# Designing an antibody interface against RsfS

The target is ribosomal silencing factor RsfS: MRERNVEQNLVEFLTKTLDDLKAQDILAIDVKGKSSITDTMILATGTSSRHVASTAERLITEAKQAGFEVFGDEGKAVADWIVVDFGQAIVHLLQSDSREMYQLEKLWA

The starting antibody Fv, numbered sequentially along each chain, is: VH: QVQLQQSGPRLVRPSQTLSLTCAISGDSISSRFTFESWIRQSPSRGLEWLGRTHSFLPGNNDYAVSVKSRITVNPDTSRNQFTLQLNSVTPEDTALYYCARESLPYPGSLIWGQGTLVTVSS VL: QSALTQPASVSGSPGQSITISCTGTSSDVRRINFISWYQQHPDKAPKVLLYEASKRASGVSSRFSGSKSGNTASLTISGLQAEDQADYHCSSWNFDEPGVFGGGTKLTVL

The predicted pose of the binder on its target:
């Protein structure tokens, strides 16, 4: 199995699933050579803490059913910002206020 | 339970380099989504954030403008620790130095080391 | 100059409630959502009480609460106790710059 194809399949799956779950402002950032912990950072916005939480739960469940490994998650108790680790990609789900305030995409600019 | 333990000299001569070490126990410095910081405290300036590393952006540090020409913060993954080096110190660098750590989904929820009082004097 | 202003001191009697303010500049209204509060007893390291203006850190008593209005965050300590006598610091969090601290507030329990 080629490494590029596995990463592309994971990122395509996560992006499509986030879109299907109505997450907004989905942005995939290639961080190869910039980060030692992953290849791609995926940012997405939820409309409420409830939406952020439900999206993270469904994303994890659907990824496991699709055969992708989930290495962990953090932030579900408050759910204004949830991080999910898929290995070659890390998903950041944020409420819009948090997304705008933190501007995480600037970290890799 | 994560704890930070500091070590380093308590007296440094002017013009020399101040070097401090912060050892992490109960977690790996390579844990995802963490920041490692150095902060100092003095009567005249209060608490002052000096520098910060990113576990997810190694080598891409943020430094306070006041010290950025003299400061380096480096992780040491093999020893599970991180360091502060502050070059060309003067008596104005006399302070209580802290290391601190936090994780991304909990910004500003710092865990602090015990502090090291460093005196810069002839 | 610090971007966060705190009163130098506040005082209260046991059992009362007190409030400590932390005010940013008018241009920093969004940063008030990300204020953290730390308690520091003499000769001890600071300990986080609140983050994101109002969220309590693990193990922190519900006597400590946070609020915000405009460009001001506030720490409220209810049921004041002698051990609450300490210095209290606010800080502003920012991912693309080092954070800043307020000047600190000395709380005296009378």

All structures and binding changes here are computed, not measured.

## The loops around target Ile37, Trp81 and Tyr102

The first design combines heavy-chain p.Phe56Asn and p.Pro105Tyr with light-chain p.Phe95Tyr. Its predicted interface is far less stable, so the starting antibody remains the reference, the best design so far. In the reference, heavy-chain Phe56 rests against target Ile37 and Leu107, heavy-chain Pro105 meets target Glu74, and light-chain Phe95 sits among target Trp81, Tyr102, Leu104 and Leu107. Added polarity may suit these largely hydrophobic surfaces poorly, but the variant cannot be placed reliably.

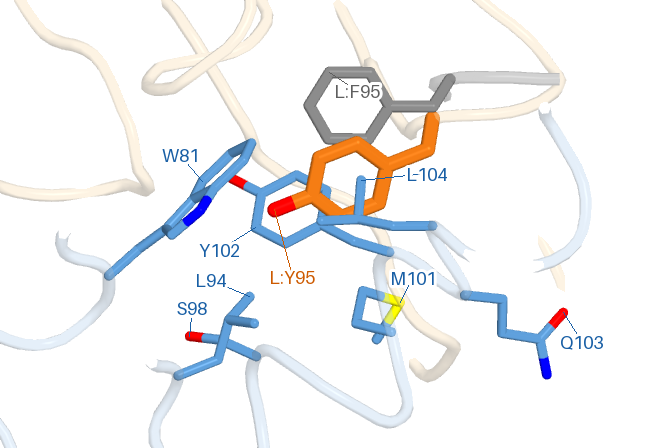
Light-chain p.Phe95Tyr is overlaid on the earlier pose, with the old side chain gray, the new one orange and target residues, including Trp81 and Tyr102, blue. These views use one predicted model apiece and draw its polar contacts as dashes; the description keeps to bonds found in a majority of the models.

The next design carries heavy-chain p.Leu57Lys, p.Pro105Gly and p.Pro107Ala. Computed binding is weaker, and the swaps are dropped. Heavy-chain Leu57 originally touches target Leu107 and Trp108, while the prolines meet target Glu74, Trp81 and Tyr102. Losing rigid prolines may loosen CDR-H3, though the new contacts are too uncertain to tell.

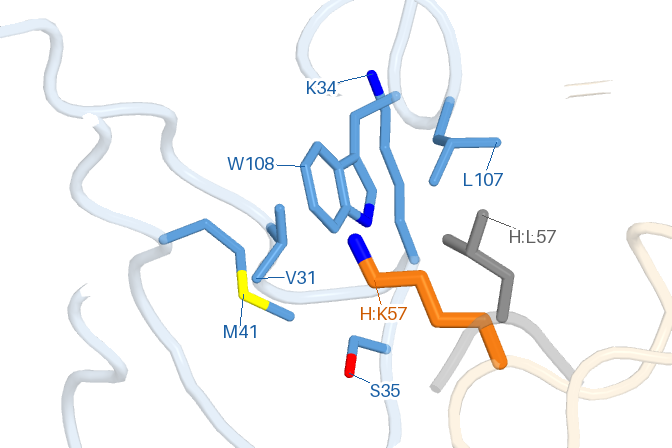
Heavy-chain p.Leu57Lys is overlaid on the earlier pose near target Lys34, Leu107 and Trp108.

For heavy-chain p.Ser55Thr and p.Leu104Met with light-chain p.Phe34His, predicted binding is steady. The threonine makes a backbone hydrogen bond with target Ser36, the methionine reaches target His92, and the histidine hydrogen-bonds to target Tyr102. However, heavy-chain Arg32 loses its bond to the target Ile37 backbone, perhaps offsetting these gains. The reference stays.

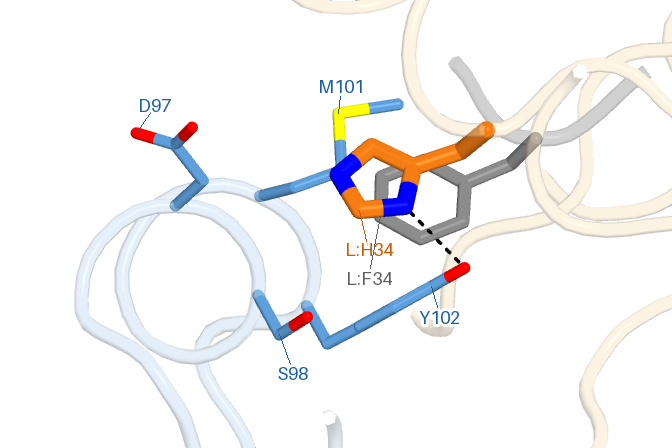
Light-chain p.Phe34His appears beside target Ser98, Met101 and Tyr102.

The model suggests that heavy-chain p.Arg32Gln, p.Phe33Tyr and p.Tyr106Ala leave affinity lower than before, so they are discarded. In the reference, the arginine forms a salt bridge with target Asp85, the phenylalanine covers target Val83, Ile90 and His92, and the tyrosine hydrogen-bonds to target Glu74. Removing the charge and the Tyr106 side chain could be costly, but no dependable pose supports that inference.

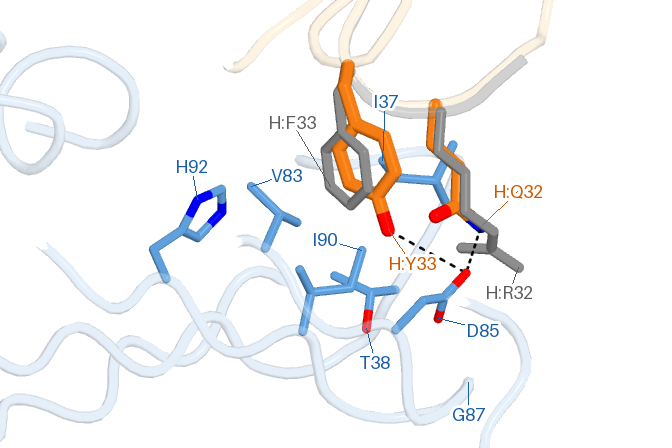
Heavy-chain p.Phe33Tyr and p.Arg32Gln appear with target Ile37, Val83 and Asp85.

Introducing heavy-chain p.Phe33Leu, p.Ser55Phe and p.Leu104Tyr leaves predicted affinity about unchanged. The new leucine keeps target Val83 but loses Ile90 and His92, while the tyrosine picks up His92 alongside target Trp81. The new phenylalanine finds no lasting partner. Packing seems merely redistributed, and the reference stands.

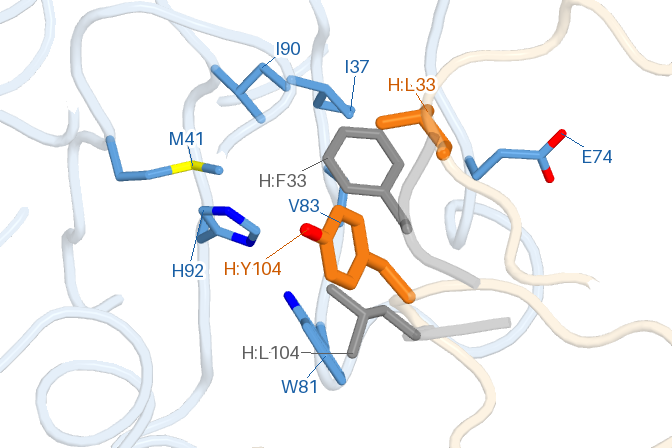
Heavy-chain p.Phe33Leu and p.Leu104Tyr appear with target Trp81, Val83 and His92.

## CDR-H1, CDR-H2 and the light-chain edge

After heavy-chain p.Pro58Ser, the modelled interface is more stable, and this design becomes the reference. Both residues only graze target Lys34 and Ser35, so contacts do not explain the gain. Serine may let the loop relax by lifting proline's backbone constraint.

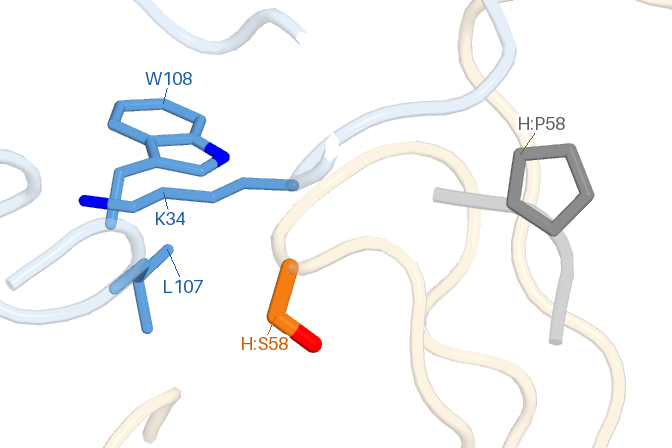
Heavy-chain p.Pro58Ser appears near target Lys34, Leu107 and Trp108, with the old binder overlaid on the new pose.

For heavy-chain p.Arg32Glu, the computation gives weaker binding. Arginine pairs with target Asp85 and hydrogen-bonds to the backbone of target Ile37 and Gly87. Glutamate gives up those bonds and sets a negative charge beside Asp85, probably turning attraction into repulsion. Arginine is retained.

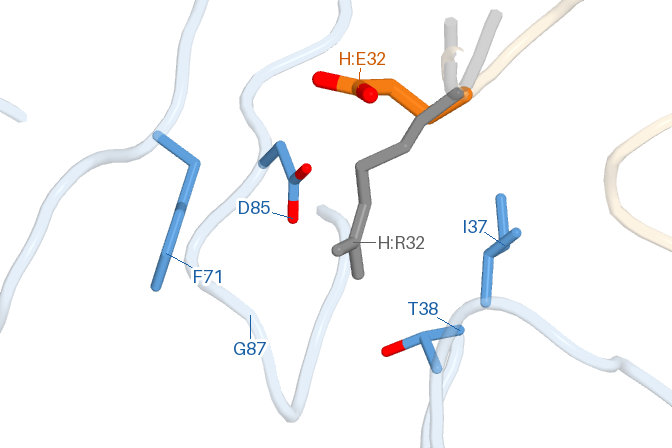
Heavy-chain p.Arg32Glu is drawn with target Ile37, Asp85 and Gly87.

With heavy-chain p.Phe33Gly and p.Leu57Tyr, expected binding is steady. Glycine abandons the ring's contacts with target Glu74, Val83, Asp85 and Ile90, and tyrosine trades target Leu107 and Trp108 for Lys34. Heavy-chain Tyr106 gains a hydrogen bond to target Glu74, which may compensate. Neither swap is kept.

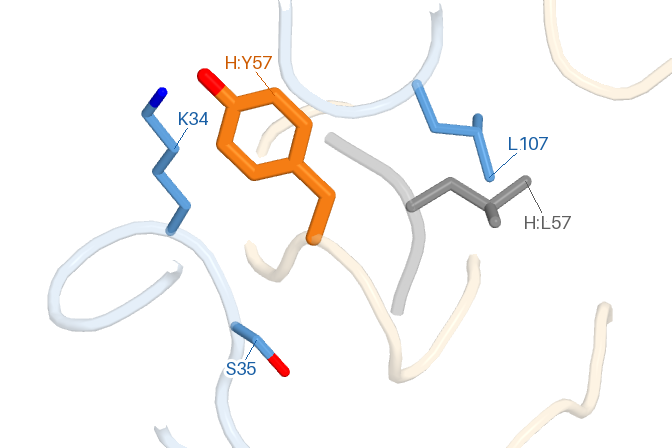
Heavy-chain p.Leu57Tyr appears near target Lys34, Ser35 and Leu107, with the old binder overlaid on the new pose.

The model suggests that light-chain p.Asp96Asn leaves affinity where it was. Aspartate only brushes target Leu107, and asparagine is similarly loose against that residue and its neighbours. The charge seems to matter little here, and the reference stays.

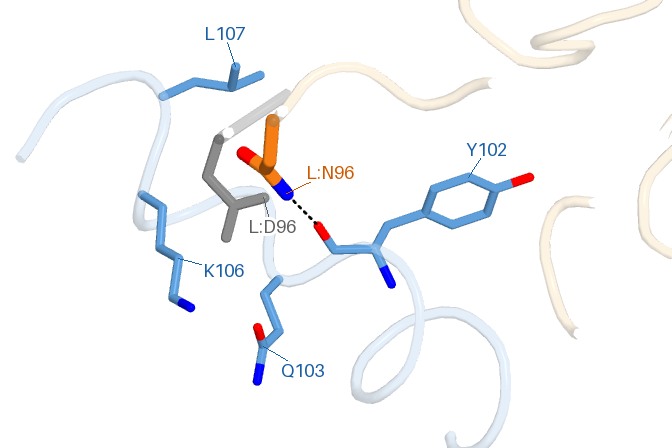
Light-chain p.Asp96Asn is drawn with target Tyr102, Gln103, Lys106 and Leu107.

Introducing heavy-chain p.Ser31Asn and p.Gly59Ala increases predicted affinity, and both enter the reference. Neither original residue holds a target contact. The longer asparagine now hydrogen-bonds to target Glu74, while alanine remains unengaged. That bond is a plausible cause, although neither swap is tested alone.

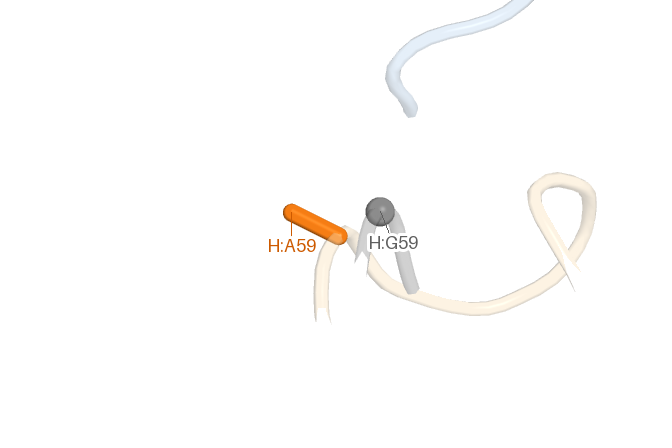
Heavy-chain p.Gly59Ala appears with the old binder overlaid on the new pose and no target residue near enough to draw.

After light-chain p.Phe34Val, the modelled interface is about as stable as before. Phenylalanine lies against target Met101 and Tyr102, whereas valine scarcely reaches Tyr102. Light-chain Asn33 also loses Met101, but heavy-chain Leu57 gains target Trp108, possibly balancing the losses. The swap is not adopted.

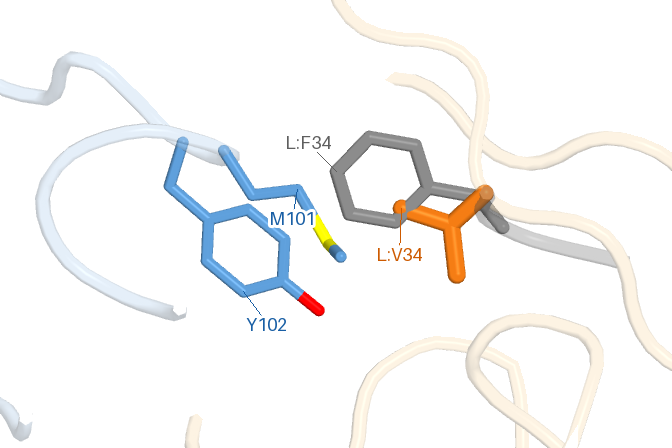
Light-chain p.Phe34Val appears beside target Met101 and Tyr102.

## The target's Glu74–Asp85 stretch and its surroundings

For heavy-chain p.Arg32Gln, p.Phe33Trp and p.Tyr106Lys, computed binding is much weaker. Glutamine replaces the salt bridge to target Asp85 with a hydrogen bond, and tryptophan loses target Val84 and Ile90. Lysine keeps none of tyrosine's hold on target Gly75 and Val78. Any of these losses could contribute, and all three swaps are dropped.

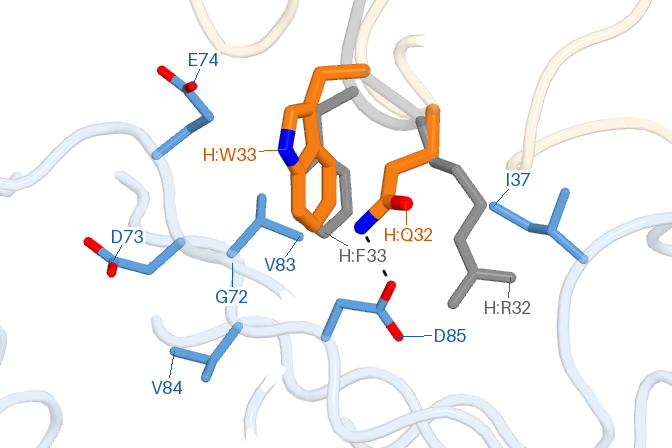
Heavy-chain p.Phe33Trp and p.Arg32Gln are drawn with target Ile37, Glu74, Val83 and Asp85.

For heavy-chain p.Tyr106Asp alone, predicted binding is far lower. Tyrosine lies against target Gly75 and Val78 and hydrogen-bonds to the Gly75 backbone, whereas the short, charged aspartate makes no persistent contact. This isolated swap suggests that the site rewards a ring with a polar tip, which alanine and lysine also lack. Tyrosine stays.

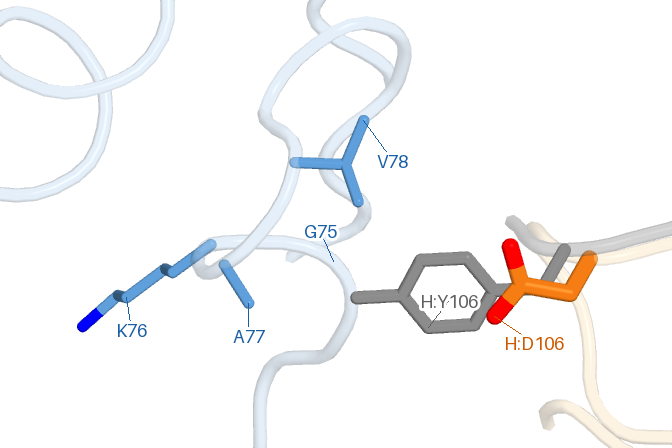
Heavy-chain p.Tyr106Asp appears beside target Gly75, Lys76, Ala77 and Val78.

The model suggests that light-chain p.Arg30Tyr and p.Asn33Val leave affinity about where it was. A hydrogen bond to target Gln103 and packing against target Met101 disappear, but so does a positive charge near target Lys106. These effects may cancel or simply be small. The reference is unchanged.

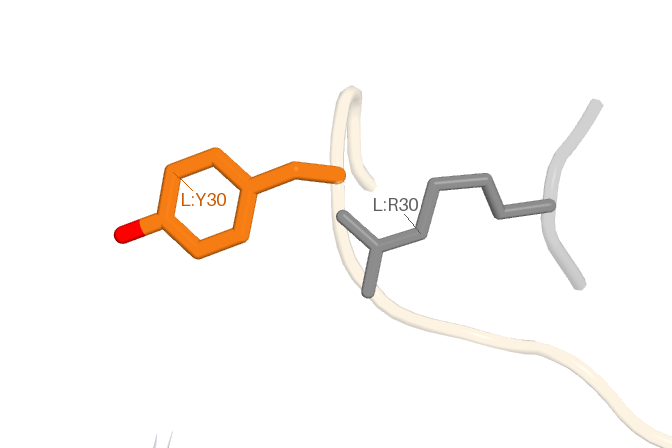
Light-chain p.Arg30Tyr appears with the old binder overlaid on the new pose and no target residue within drawing range.

Introducing heavy-chain p.Phe33Leu, p.Phe56Tyr and p.Leu104Val greatly increases predicted affinity, making this the reference. Leucine keeps its predecessor's partners and adds target Asp73. Tyrosine loses target Trp108 but retains Ile37, Met41 and His92 and gains a backbone hydrogen bond with target Ser35. Valine still meets target Trp81, and neighbouring heavy-chain Ser103 now reaches target Glu74. Smaller side chains may let the loops settle closer, but no single swap earns the credit, and p.Phe33Leu also occurs in an earlier, neutral combination.

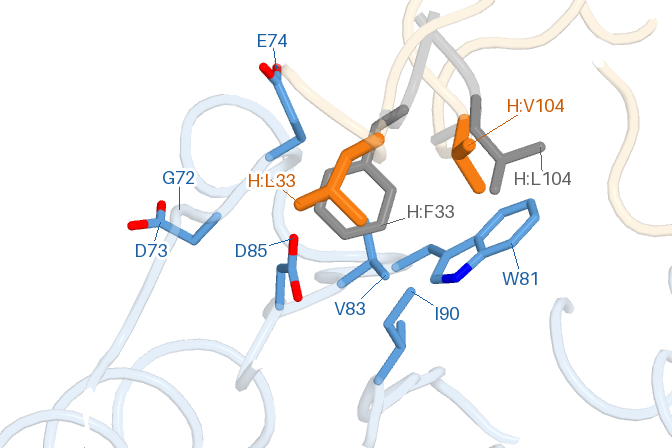
Heavy-chain p.Phe33Leu and p.Leu104Val appear with target Asp73, Glu74, Trp81 and Val83.

After heavy-chain p.His54Tyr, the predicted interface is about as stable as before. Either ring rests on target Ile37, and a new contact between heavy-chain Pro107 and target Trp81 brings no evident benefit. Histidine is kept.

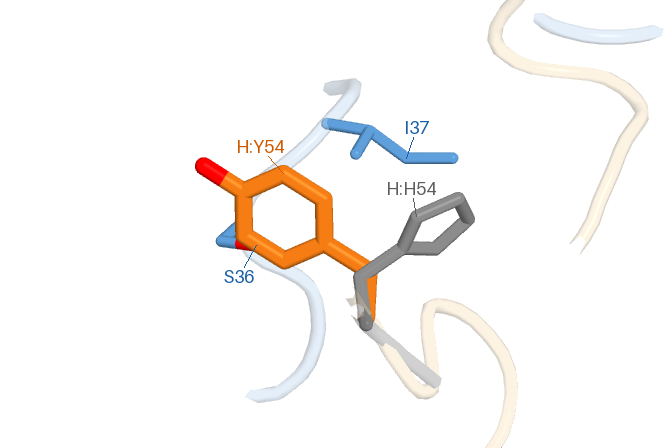
Heavy-chain p.His54Tyr appears beside target Ser36 and Ile37.

## The whole interface

The best design carries heavy-chain p.Ser31Asn, p.Phe33Leu, p.Phe56Tyr, p.Pro58Ser, p.Gly59Ala and p.Leu104Val, and is predicted to bind far better than the start: VH: QVQLQQSGPRLVRPSQTLSLTCAISGDSISNRLTFESWIRQSPSRGLEWLGRTHSYLSANNDYAVSVKSRITVNPDTSRNQFTLQLNSVTPEDTALYYCARESVPYPGSLIWGQGTLVTVSS VL: QSALTQPASVSGSPGQSITISCTGTSSDVRRINFISWYQQHPDKAPKVLLYEASKRASGVSSRFSGSKSGNTASLTISGLQAEDQADYHCSSWNFDEPGVFGGGTKLTVL

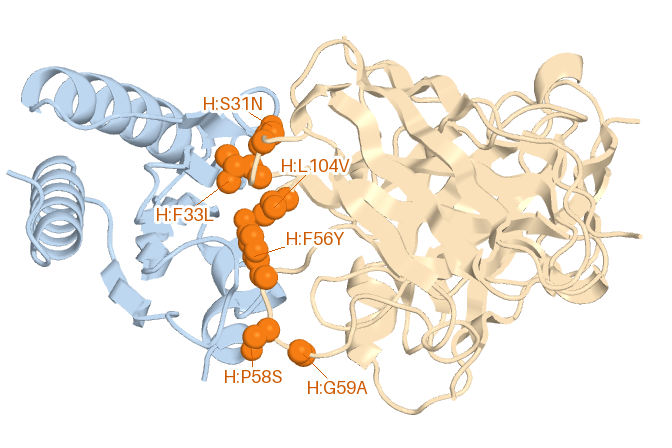
The final complex shows the target in pale blue, the binder in pale orange and the changed side chains as orange spheres.

The predictions most clearly favor a positive heavy-chain Arg32 against target Asp85 and an aromatic, hydrogen-bonding heavy-chain Tyr106 against target Gly75 and Val78. They also prefer serine to proline at heavy-chain position 58.

With support only from combined swaps, they favor heavy-chain Asn31 as a hydrogen-bond partner for target Glu74, aliphatic heavy-chain Leu33 and Val104 against target Val83 and Trp81, and aromatic heavy-chain Tyr56 against target Ile37 and Met41. Light-chain positions 30, 33, 34 and 96 tolerate the swaps tried, while light-chain Phe95 covers a hydrophobic target patch and is never varied alone.

The predictions argue against an acid at heavy-chain position 32 or 106 and, less certainly, against removing the CDR-H3 prolines or making the hydrophobic contacts strongly polar.